Side-chain substitutions in a nanobody against a DUF5333 protein

The target was the DUF5333 domain-containing protein of Pararhodobacter zhoushanensis: MSIKHAAFGAVVAATLGIAAPVQATSQEEINATLQADPQIWRDLFSLAVADEIRKNCETIEARTLRATGFVLGLYNEARSRGYSRQEIRAFQTADSTETRMRAEVMAYFAEHGVREGAPDTYCALGLSEIAAGSQAGELLRAR

The starting nanobody, numbered sequentially along its chain, was: EVQLVESGGGLVQAGGSLRLSCVASGITFGFFIMAWYRQPPGNERDWVATIFGERIKYADSVKGRFTVSRDNAKNTLYLQMNSLEPEDTATYYCWDFISEIWGQGTLVTVSS

The two are predicted to dock like this:
């Protein structure tokens, strides 16, 4: 059996290097790049705002077809930049992504009078977003 | 951080009905693009139905008997299964397209 350890390389330079480490982009670097991208981050923020409004306001719902297309567009934009499905998923679920997004959404809600546990304040913001035609508002409709 | 939890499985006689639930949590609109799969004992997972926005597609073997619906306020996807046959015996899974995560499954057993 076995064999397989031909230590022949002694000649060499062993560093066999091995491939110089390609400057492979780490997932942490990918996450940071996508978090810093103004288009990606603004779109993800708009999704998060709309999602939180519909979950906390019974009289506002997602425009399902529009939201589906918006999510797919955001995913396809990241793919067009060369990221794999696995890399995009890891970005989406990364603690640093979630922590920053939560902080920004909470700050936005506080600025606009939203109070946790007060559904009417979420509904008021949702109606304002819809009336303004904001990116988040375009994902929502009043029932 | 997306999690999917299926429930509602159990034992039912042929011709009976069950409704399965899949509760999604986490930061995602992904539950708008979801699917039901099933894995019969000793076999591979088979596609059952996909919801994509407002559109739903069904496998031929379940058309007319199974219905998918969604409650967006509860982040819950449903599978209503009617006219169950022994061949519907399987562990049923929901699946999220964006995160590519699966739930842990809920067992449906249809006795003859």
């Amino acid at each position: 059996m076995s064999i397989k350890h031909a230590a022949f390389g002694a000649v060499v330079a062993a560093t066999l290097g091995i491939a110089a480490p390609v400057q492979a982009t780490s997932q942490e670097e990918i996450n940071a790049t996508l978090q810093a991208d103004p288009q990606i981050w603004r779109d993800l923020f708009s999704l998060a705002v709309a999602d939180e409004i519909r979950k906390n306001c019974e009289t506002i719902e997602a425009r399902t077809l529009r939201a589906t297309g918006f999510v797919l567009g955001l995913y396809n934009e990241a793919r067009s930049r060369g990221y794999s499905r696995q890399e995009i998923r890891a970005f989406q679920t990364a603690d640093s992504t979630e922590t920053r997004m939560r902080a920004e959404v909470m700050a936005y809600f506080a600025e606009h009078g939203v109070r946790e546990g007060a559904p009417d304040t979420y509904c008021a913001l949702g109606l304002s977003e819809i009336a303004a035609g904001s990116q988040a508002g375009e994902l929502l409709r009043a029932r | 951080e997306v999690q999917l939890v299926e429930s509602g499985g159990g034992l039912v006689q042929a011709g009976g009905s069950l409704r399965l639930s899949c509760v999604a949590s986490g930061i995602t609109f992904g539950f708008f693009i979801m699917a039901w799969y099933r894995q019969p004992p000793g076999n591979e997972r088979d596609w059952v139905a996909t919801i994509f926005g407002e559109r739903i597609k069904y496998a031929d073997s379940v058309k007319g008997r199974f219905t998918v619906s969604r409650d967006n306020a509860k982040n819950t996807l449903y599978l209503q299964m009617n006219s169950l046959e022994p061949e519907d015996t399987a562990t049923y899974y929901c699946w999220d397209f964006i995160s590519e995560i699966w739930g842990q499954g809920t067992l449906v057993t249809v006795s003859s």

Nothing was measured; all structures and effects on binding were predicted by a model.

Variant 1. Thr28→Asn + Phe31→Tyr + Lys57→Asn was predicted to bind less well than the running best, at this point the starting nanobody. The substitutions made CDR1 more polar and removed a positive charge from CDR2. Neither design could be placed reliably on the target, so no contact accounted for the difference.

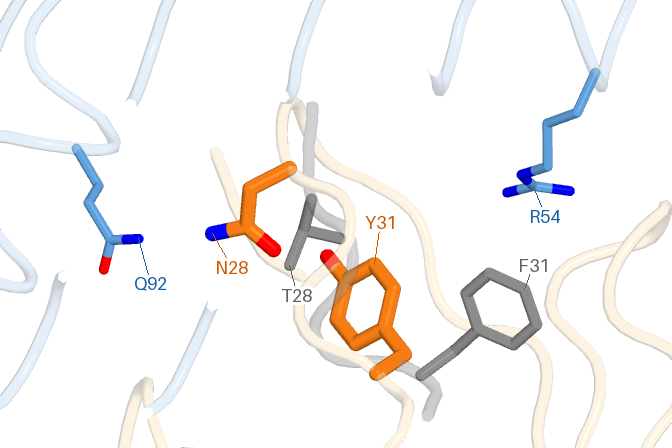
Thr28→Asn and Phe31→Tyr with target Arg54 and Gln92; old side chains are gray, new ones orange and target residues blue. In every panel, a dashed line is a polar contact in that particular model; only those that persist from model to model count as bonds in the text.

Variant 2. For Phe32→Glu + Ile33→Ser + Glu54→Thr, predicted binding was weakened relative to the running best. Two hydrophobic CDR1 side chains became polar, and CDR2 lost an acid. The binding mode remained uncertain, leaving the decline unexplained.

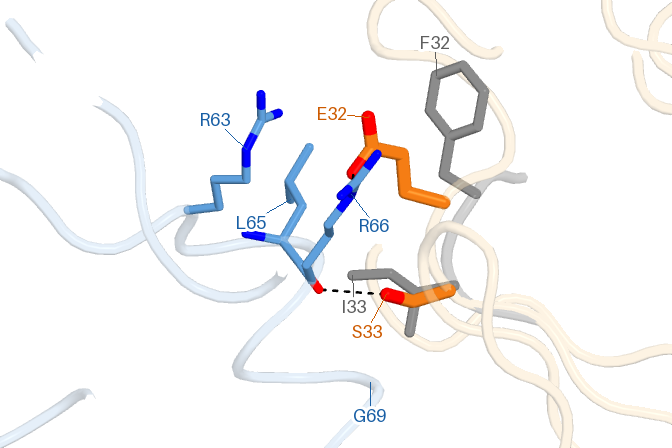
Phe32→Glu and Ile33→Ser with target Arg63, Leu65 and Arg66, the old binder laid onto the new pose.

Variant 3. Relative to the running best, Phe29→Leu + Gly30→Leu + Glu100→Asp seemed in the model to favor complex formation strongly, and a well-defined complex emerged. In CDR1, Leu29 lay against target Leu47, Ala50, Asp51 and Arg54, its backbone hydrogen-bonded to Asp51, while Leu30 grazed target Leu47, Val71 and Gln92. In CDR3, Asp100 formed salt bridges with target Arg85 and Arg89. Nonpolar packing and charge pairing may both have helped, but their shares could not be separated. All three substitutions were carried forward.

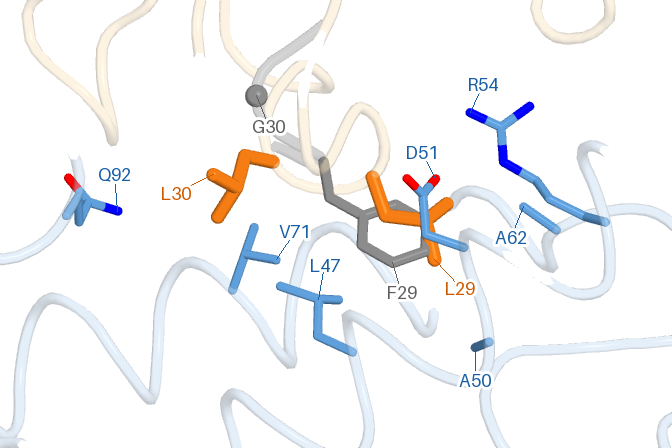
Phe29→Leu and Gly30→Leu with target Leu47, Ala50, Asp51, Arg54, Val71 and Gln92.

Variant 4. The prediction for Phe32→Leu was that binding went up. The CDR1 phenylalanine had rested on target Thr64, Ala67 and Thr68; leucine kept Ala67 and Thr68 alone. Lost contact does not itself explain a gain, but a smaller hydrophobic group may have fitted this helical surface more easily. Leu32 joined the running best.

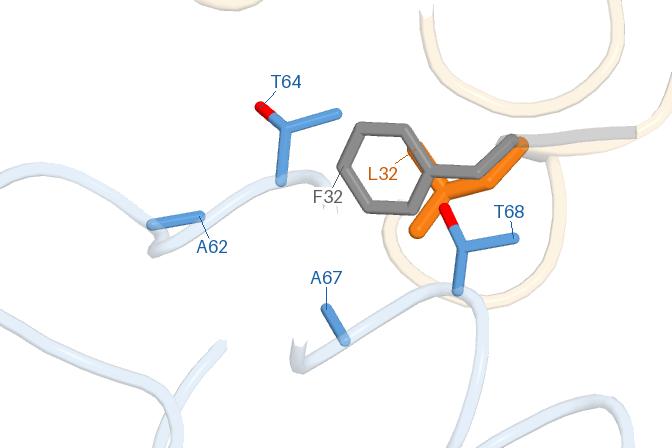
Phe32→Leu with target Ala62, Thr64, Ala67 and Thr68.

Variant 5. Predicted engagement of the target by Leu29→Phe + Phe31→Arg + Phe52→Glu waned. Phe29 kept the leucine's contacts and added target Ala62 and Leu139, while position 31 made no lasting contact as either residue. In CDR2, Phe52 had packed against target Thr68 and Leu72, which glutamate only brushed. Trading an aromatic ring for a charge beside uncharged residues was a plausible cost.

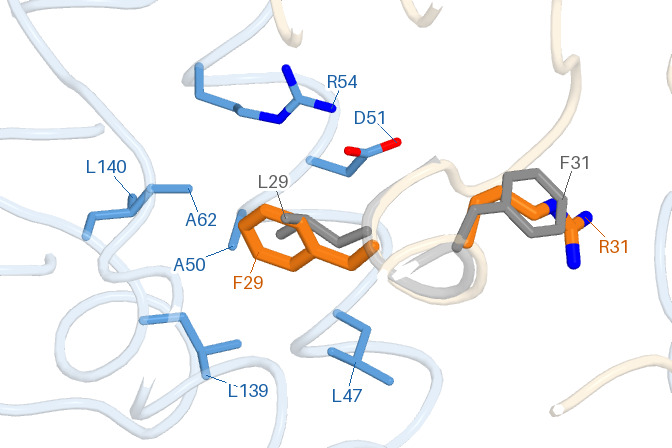
Leu29→Phe and Phe31→Arg with target Leu47, Ala50, Asp51, Arg54, Ala62 and Leu139.

Variant 6. Modelling placed Glu54→Tyr + Ser99→Leu + Asp100→Gln far below the running best, without a dependable binding mode. Glu54 had contacted target Leu65, and Ser99 had lightly touched target Arg89 and Gln92. Neutral glutamine could not reproduce the salt bridges from Asp100 to target Arg85 and Arg89, a likely penalty, although the two bulkier neighbors in this variant could also have interfered.

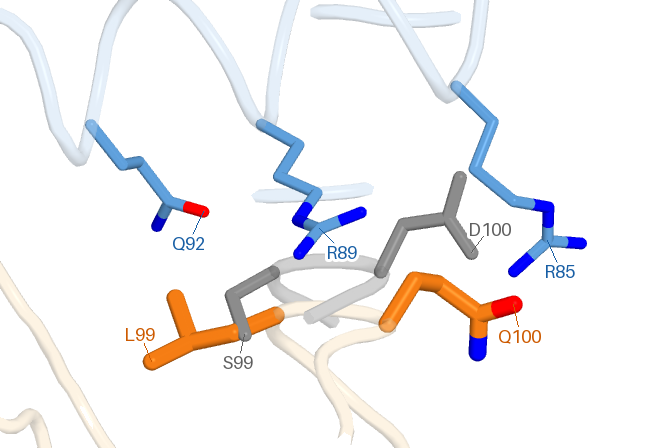
Asp100→Gln and Ser99→Leu with target Arg85, Arg89 and Gln92.

Variant 7. For Leu29→Asn + Phe97→Leu + Ser99→Thr, predicted binding was greatly weakened, and the complex became ill-defined. Asparagine put a polar amide where Leu29 had covered target Leu47 and Ala50. In CDR3, Phe97 had packed on target Tyr75 and Arg85, with a backbone hydrogen bond to the latter, whereas Ser99 had contributed little contact. Reduced hydrophobic surface at 29 or 97 may have been responsible.

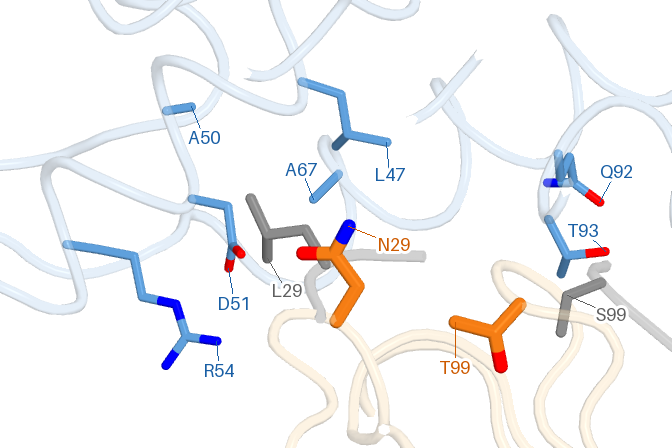
Leu29→Asn and Ser99→Thr with target Leu47, Ala50, Asp51, Arg54 and Gln92.

Variant 8. Ile27→Lys seemed, by prediction, to disfavor complex formation strongly. This CDR1 isoleucine had nestled against target Leu44, Leu47, Ala48 and Asp51; with lysine, no reliable placement remained. Because the substitution stood alone, the loss belonged to position 27. The site apparently needed nonpolar packing, and the nearby aspartate was not enough to accommodate a positive charge.

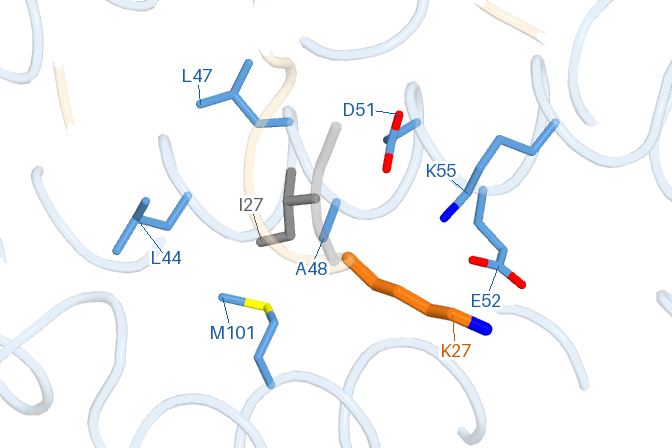
Ile27→Lys with target Leu44, Leu47, Ala48 and Asp51.

Variant 9. With Ile98→Phe, computed binding went down. In CDR3, Ile98 had packed against target Val71, Leu72 and Tyr75. The ring kept Val71 and Tyr75 but exchanged Leu72 for Leu74 and Gln92, and binder Leu30 and Glu54 gained contacts. These gains did not explain the decline, though the ring may have sat less comfortably in this arrangement of the loops.

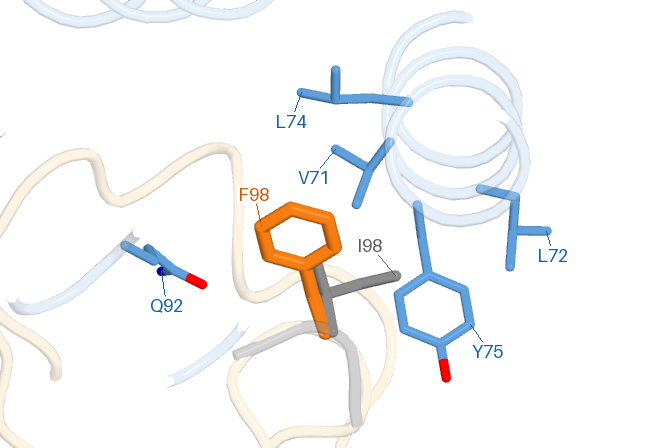
Ile98→Phe with target Val71, Leu72, Leu74, Tyr75 and Gln92.

Variant 10. Modelled engagement of the target by Thr28→Gly + Phe31→Tyr + Ile98→Phe intensified, and the nanobody shifted. Gly28 kept a backbone hydrogen bond to target Asp51 but gave up threonine's side-chain bonds to Asp51 and Arg54. Tyr31 packed on and hydrogen-bonded to target Arg89, where phenylalanine had found no stable partner. Phe98 now covered target Thr68, Val71, Leu72 and Tyr75. Framework Gln3 reached target Arg89 and Thr93, and the Leu30 backbone bonded to Arg89.

Since Phe98 alone had been unfavorable, the gain required one or both CDR1 substitutions, perhaps acting through the new orientation. All three were carried forward.

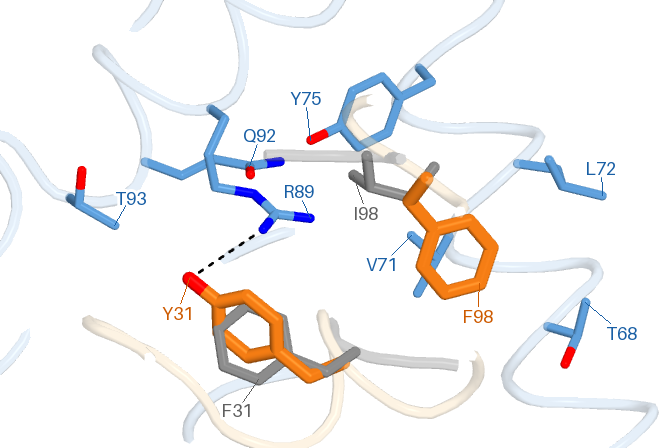
Ile98→Phe and Phe31→Tyr with target Thr68, Val71, Leu72, Tyr75 and Arg89.

Variant 11. The model put Leu29→Asp + Tyr31→Arg + Ser99→Gly far below the running best and could not settle on a complex. Aspartate brought negative charge to the leucine's site beside target Asp51, and arginine brought positive charge where Tyr31 had met target Arg89. Either could have been repelled. Ser99 had also packed on Arg89, its backbone bonded to target Gln86, and glycine may have loosened that segment.

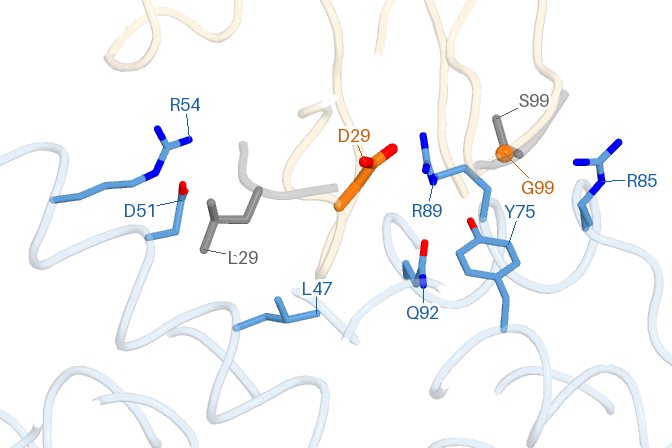
Leu29→Asp and Ser99→Gly with target Leu47, Asp51, Arg54 and Arg89, the variant laid onto the earlier design's pose.

Variant 12. For Gly28→Thr + Tyr31→Arg + Phe52→Ile, predicted binding was weakened. Thr28 regained its hydrogen bonds to target Asp51 and Arg54, but Arg31 lost the tyrosine's hold on target Arg89. Ile52 only skimmed target Thr68, whereas phenylalanine had spanned Thr64, Leu65 and Thr68. The nanobody moved and Gln3 disengaged. The restored bonds apparently did not make up for these losses.

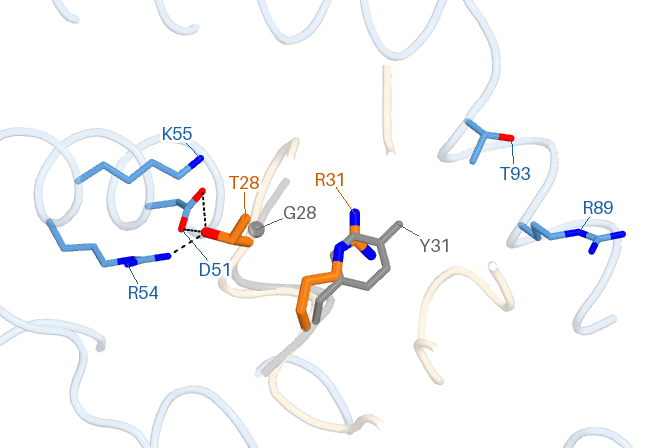
Gly28→Thr and Tyr31→Arg with target Asp51, Arg54, Lys55 and Arg89.

Variant 13. Leu30→Trp + Ser99→Ile + Asp100→Ser appeared in the model to disfavor complex formation markedly. Leu30 had lain by target Arg89 and Gln92; tryptophan instead spread over the Leu47, Ala50, Asp51 and Arg54 patch used by Leu29 in the running best. Ile99 and Ser100 lacked the earlier backbone bonds to target Gln86, and a hydrogen bond replaced the salt bridge to target Arg85. In the shifted complex, Ile27 also lost target Leu44. Extensive tryptophan packing seemingly could not offset this disruption.

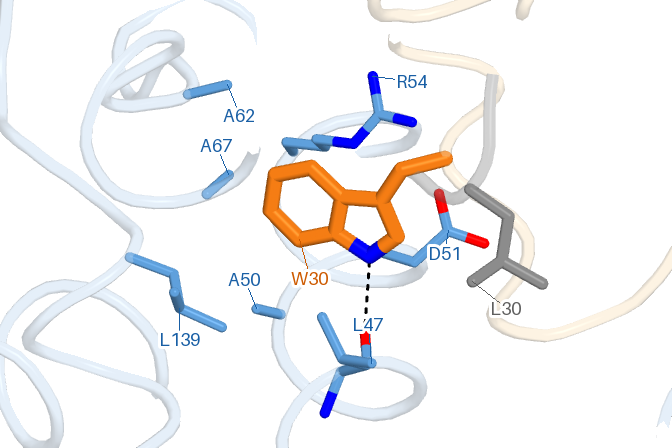
Leu30→Trp with target Leu47, Ala50, Asp51, Arg54, Ala62, Ala67 and Leu139.

Variant 14. With Leu30→Phe + Gly53→Ala + Asp96→Glu, predicted binding fell steeply. Phe30 packed on target Leu44, Leu47, Val71 and Gln92 but lost the backbone bond to Arg89, and Ile27 left Leu44 as the nanobody shifted. Ala53 met target Leu65 and Thr68, where glycine had grazed Thr64. Glu96 failed to keep the CDR3 salt bridge from Asp96 to target Arg89. Either its extra length or the shift could have broken that pair.

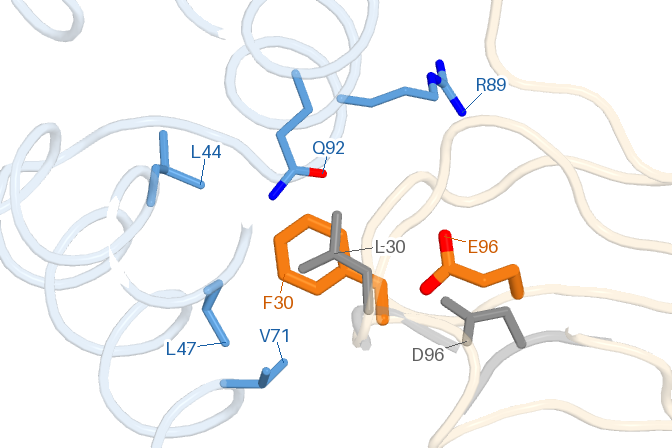
Leu30→Phe and Asp96→Glu with target Leu44, Leu47, Val71, Arg89 and Gln92.

Variant 15. Computed engagement of the target by Gly26→Arg waned sharply. This CDR1 glycine had made only glancing contact with target Thr93 and Glu98, and arginine formed a salt bridge with Glu98. However, the nanobody moved, Gln3 lost target Arg89 and Thr93, and Leu29 lost target Arg54. The position may have needed glycine's small size or backbone freedom more than an ion pair.

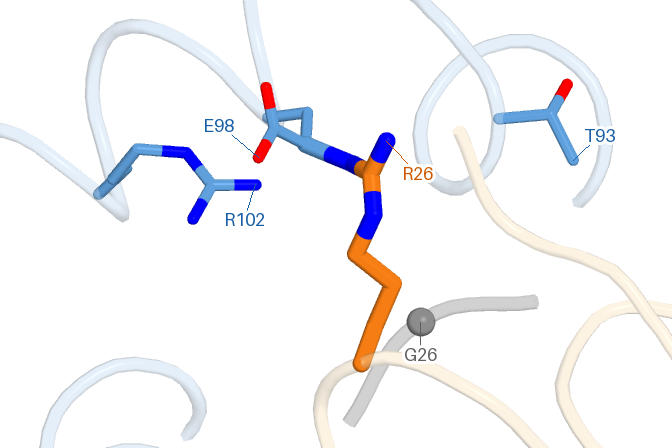
Gly26→Arg with target Thr93, Glu98 and Arg102.

Variant 16. The prediction placed Ile27→Leu + Leu29→Trp + Glu54→Asp far below the running best. Leu27 kept none of isoleucine's steady contacts. Trp29 reached target Ala62, Ala67 and Val71 but lost the backbone bond to Asp51. Asp54 touched target Thr64, giving up both a salt bridge with target Arg143 and an unfavorable approach to Glu61. The nanobody shifted, and the bulky indole may have displaced CDR1, so leucine at 27 could not be judged separately.

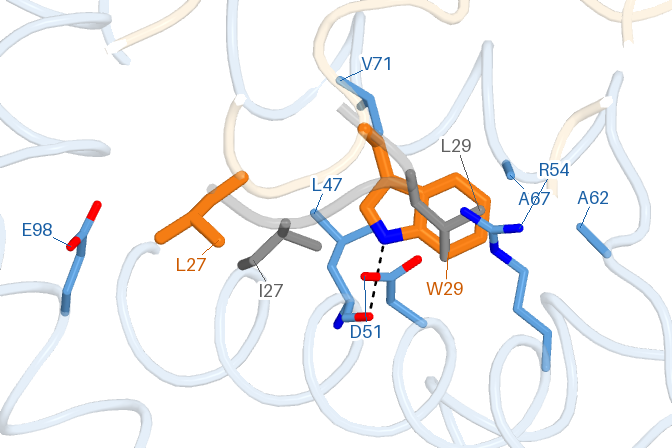
Leu29→Trp and Ile27→Leu with target Leu47, Asp51, Arg54, Ala62, Ala67 and Val71.

Variant 17. For Leu29→Phe + Tyr31→Arg + Phe98→Leu, predicted binding was much weakened, with no trustworthy pose. The substitutions enlarged the side chain beside target Leu47, removed the tyrosine that bonded to target Arg89, and shrank the group covering target Val71, Leu72 and Tyr75. Phe29 and Arg31 had both appeared in unfavorable variants before, but neither had been tested alone.

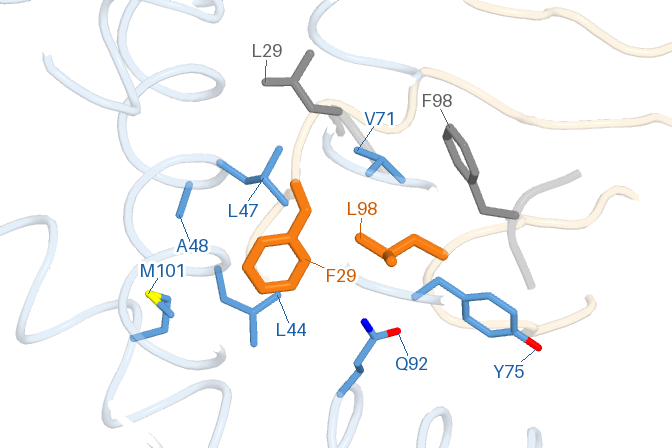
Leu29→Phe and Phe98→Leu with target Leu44, Leu47, Ala48, Val71 and Tyr75.

Variant 18. Ile27→Val + Leu29→Phe + Leu32→Thr seemed in the model to disfavor complex formation heavily, and the binding mode was again unresolved. Valine shortened the side chain that had met target Leu44, Leu47 and Ala48, phenylalanine enlarged its neighbor at 29, and threonine put a hydroxyl where Leu32 had touched target Ala67. Together they probably spoiled the hydrophobic fit of CDR1.

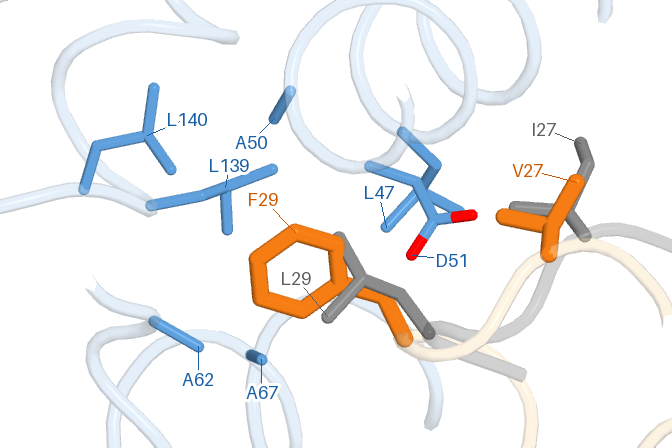
Leu29→Phe and Ile27→Val with target Leu47, Ala50, Asp51, Ala62 and Ala67.

The best design overall was variant 10, which carried Thr28→Gly + Phe29→Leu + Gly30→Leu + Phe31→Tyr + Phe32→Leu + Ile98→Phe + Glu100→Asp. It was predicted to bind far better than the starting nanobody, through a confidently modelled interface.

Its sequence was: EVQLVESGGGLVQAGGSLRLSCVASGIGLLYLIMAWYRQPPGNERDWVATIFGERIKYADSVKGRFTVSRDNAKNTLYLQMNSLEPEDTATYYCWDFFSDIWGQGTLVTVSS

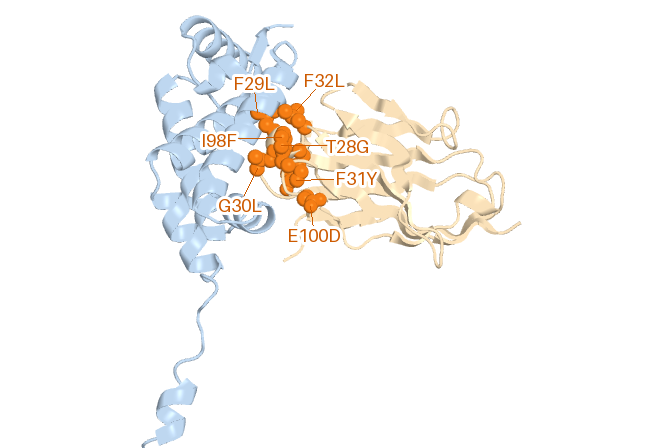
The final complex, with the target pale blue, the binder pale orange and the side chains that differ from the start as orange spheres.

The predictions favored medium-sized aliphatic side chains in CDR1: Ile27 and Leu29 on the target helix bearing Leu44, Leu47 and Asp51, Leu30 beside target Gln92, and Leu32 on target Ala67. Binder Phe52 and Phe98 covered the target helix from Thr64 to Tyr75, although Phe98 was favored only alongside Gly28 and Tyr31. Target Arg85 and Arg89 were best met by the short acids Asp100 and Asp96 and the hydroxyl-bearing ring of Tyr31, supported by framework Gln3 and backbone hydrogen bonds from binder positions 30, 97, 99 and 100.

The clearest things to avoid, each tested alone, were lysine at binder position 27 and arginine in place of Gly26. Combined substitutions also argued, less directly, against polar or aromatic residues at 29, large rings at 30, arginine at 31, and loss of the ring at 52 or the charge at 100. Throughout, the predictions favored side chains that fitted together across these sites over those that simply added contacts at one.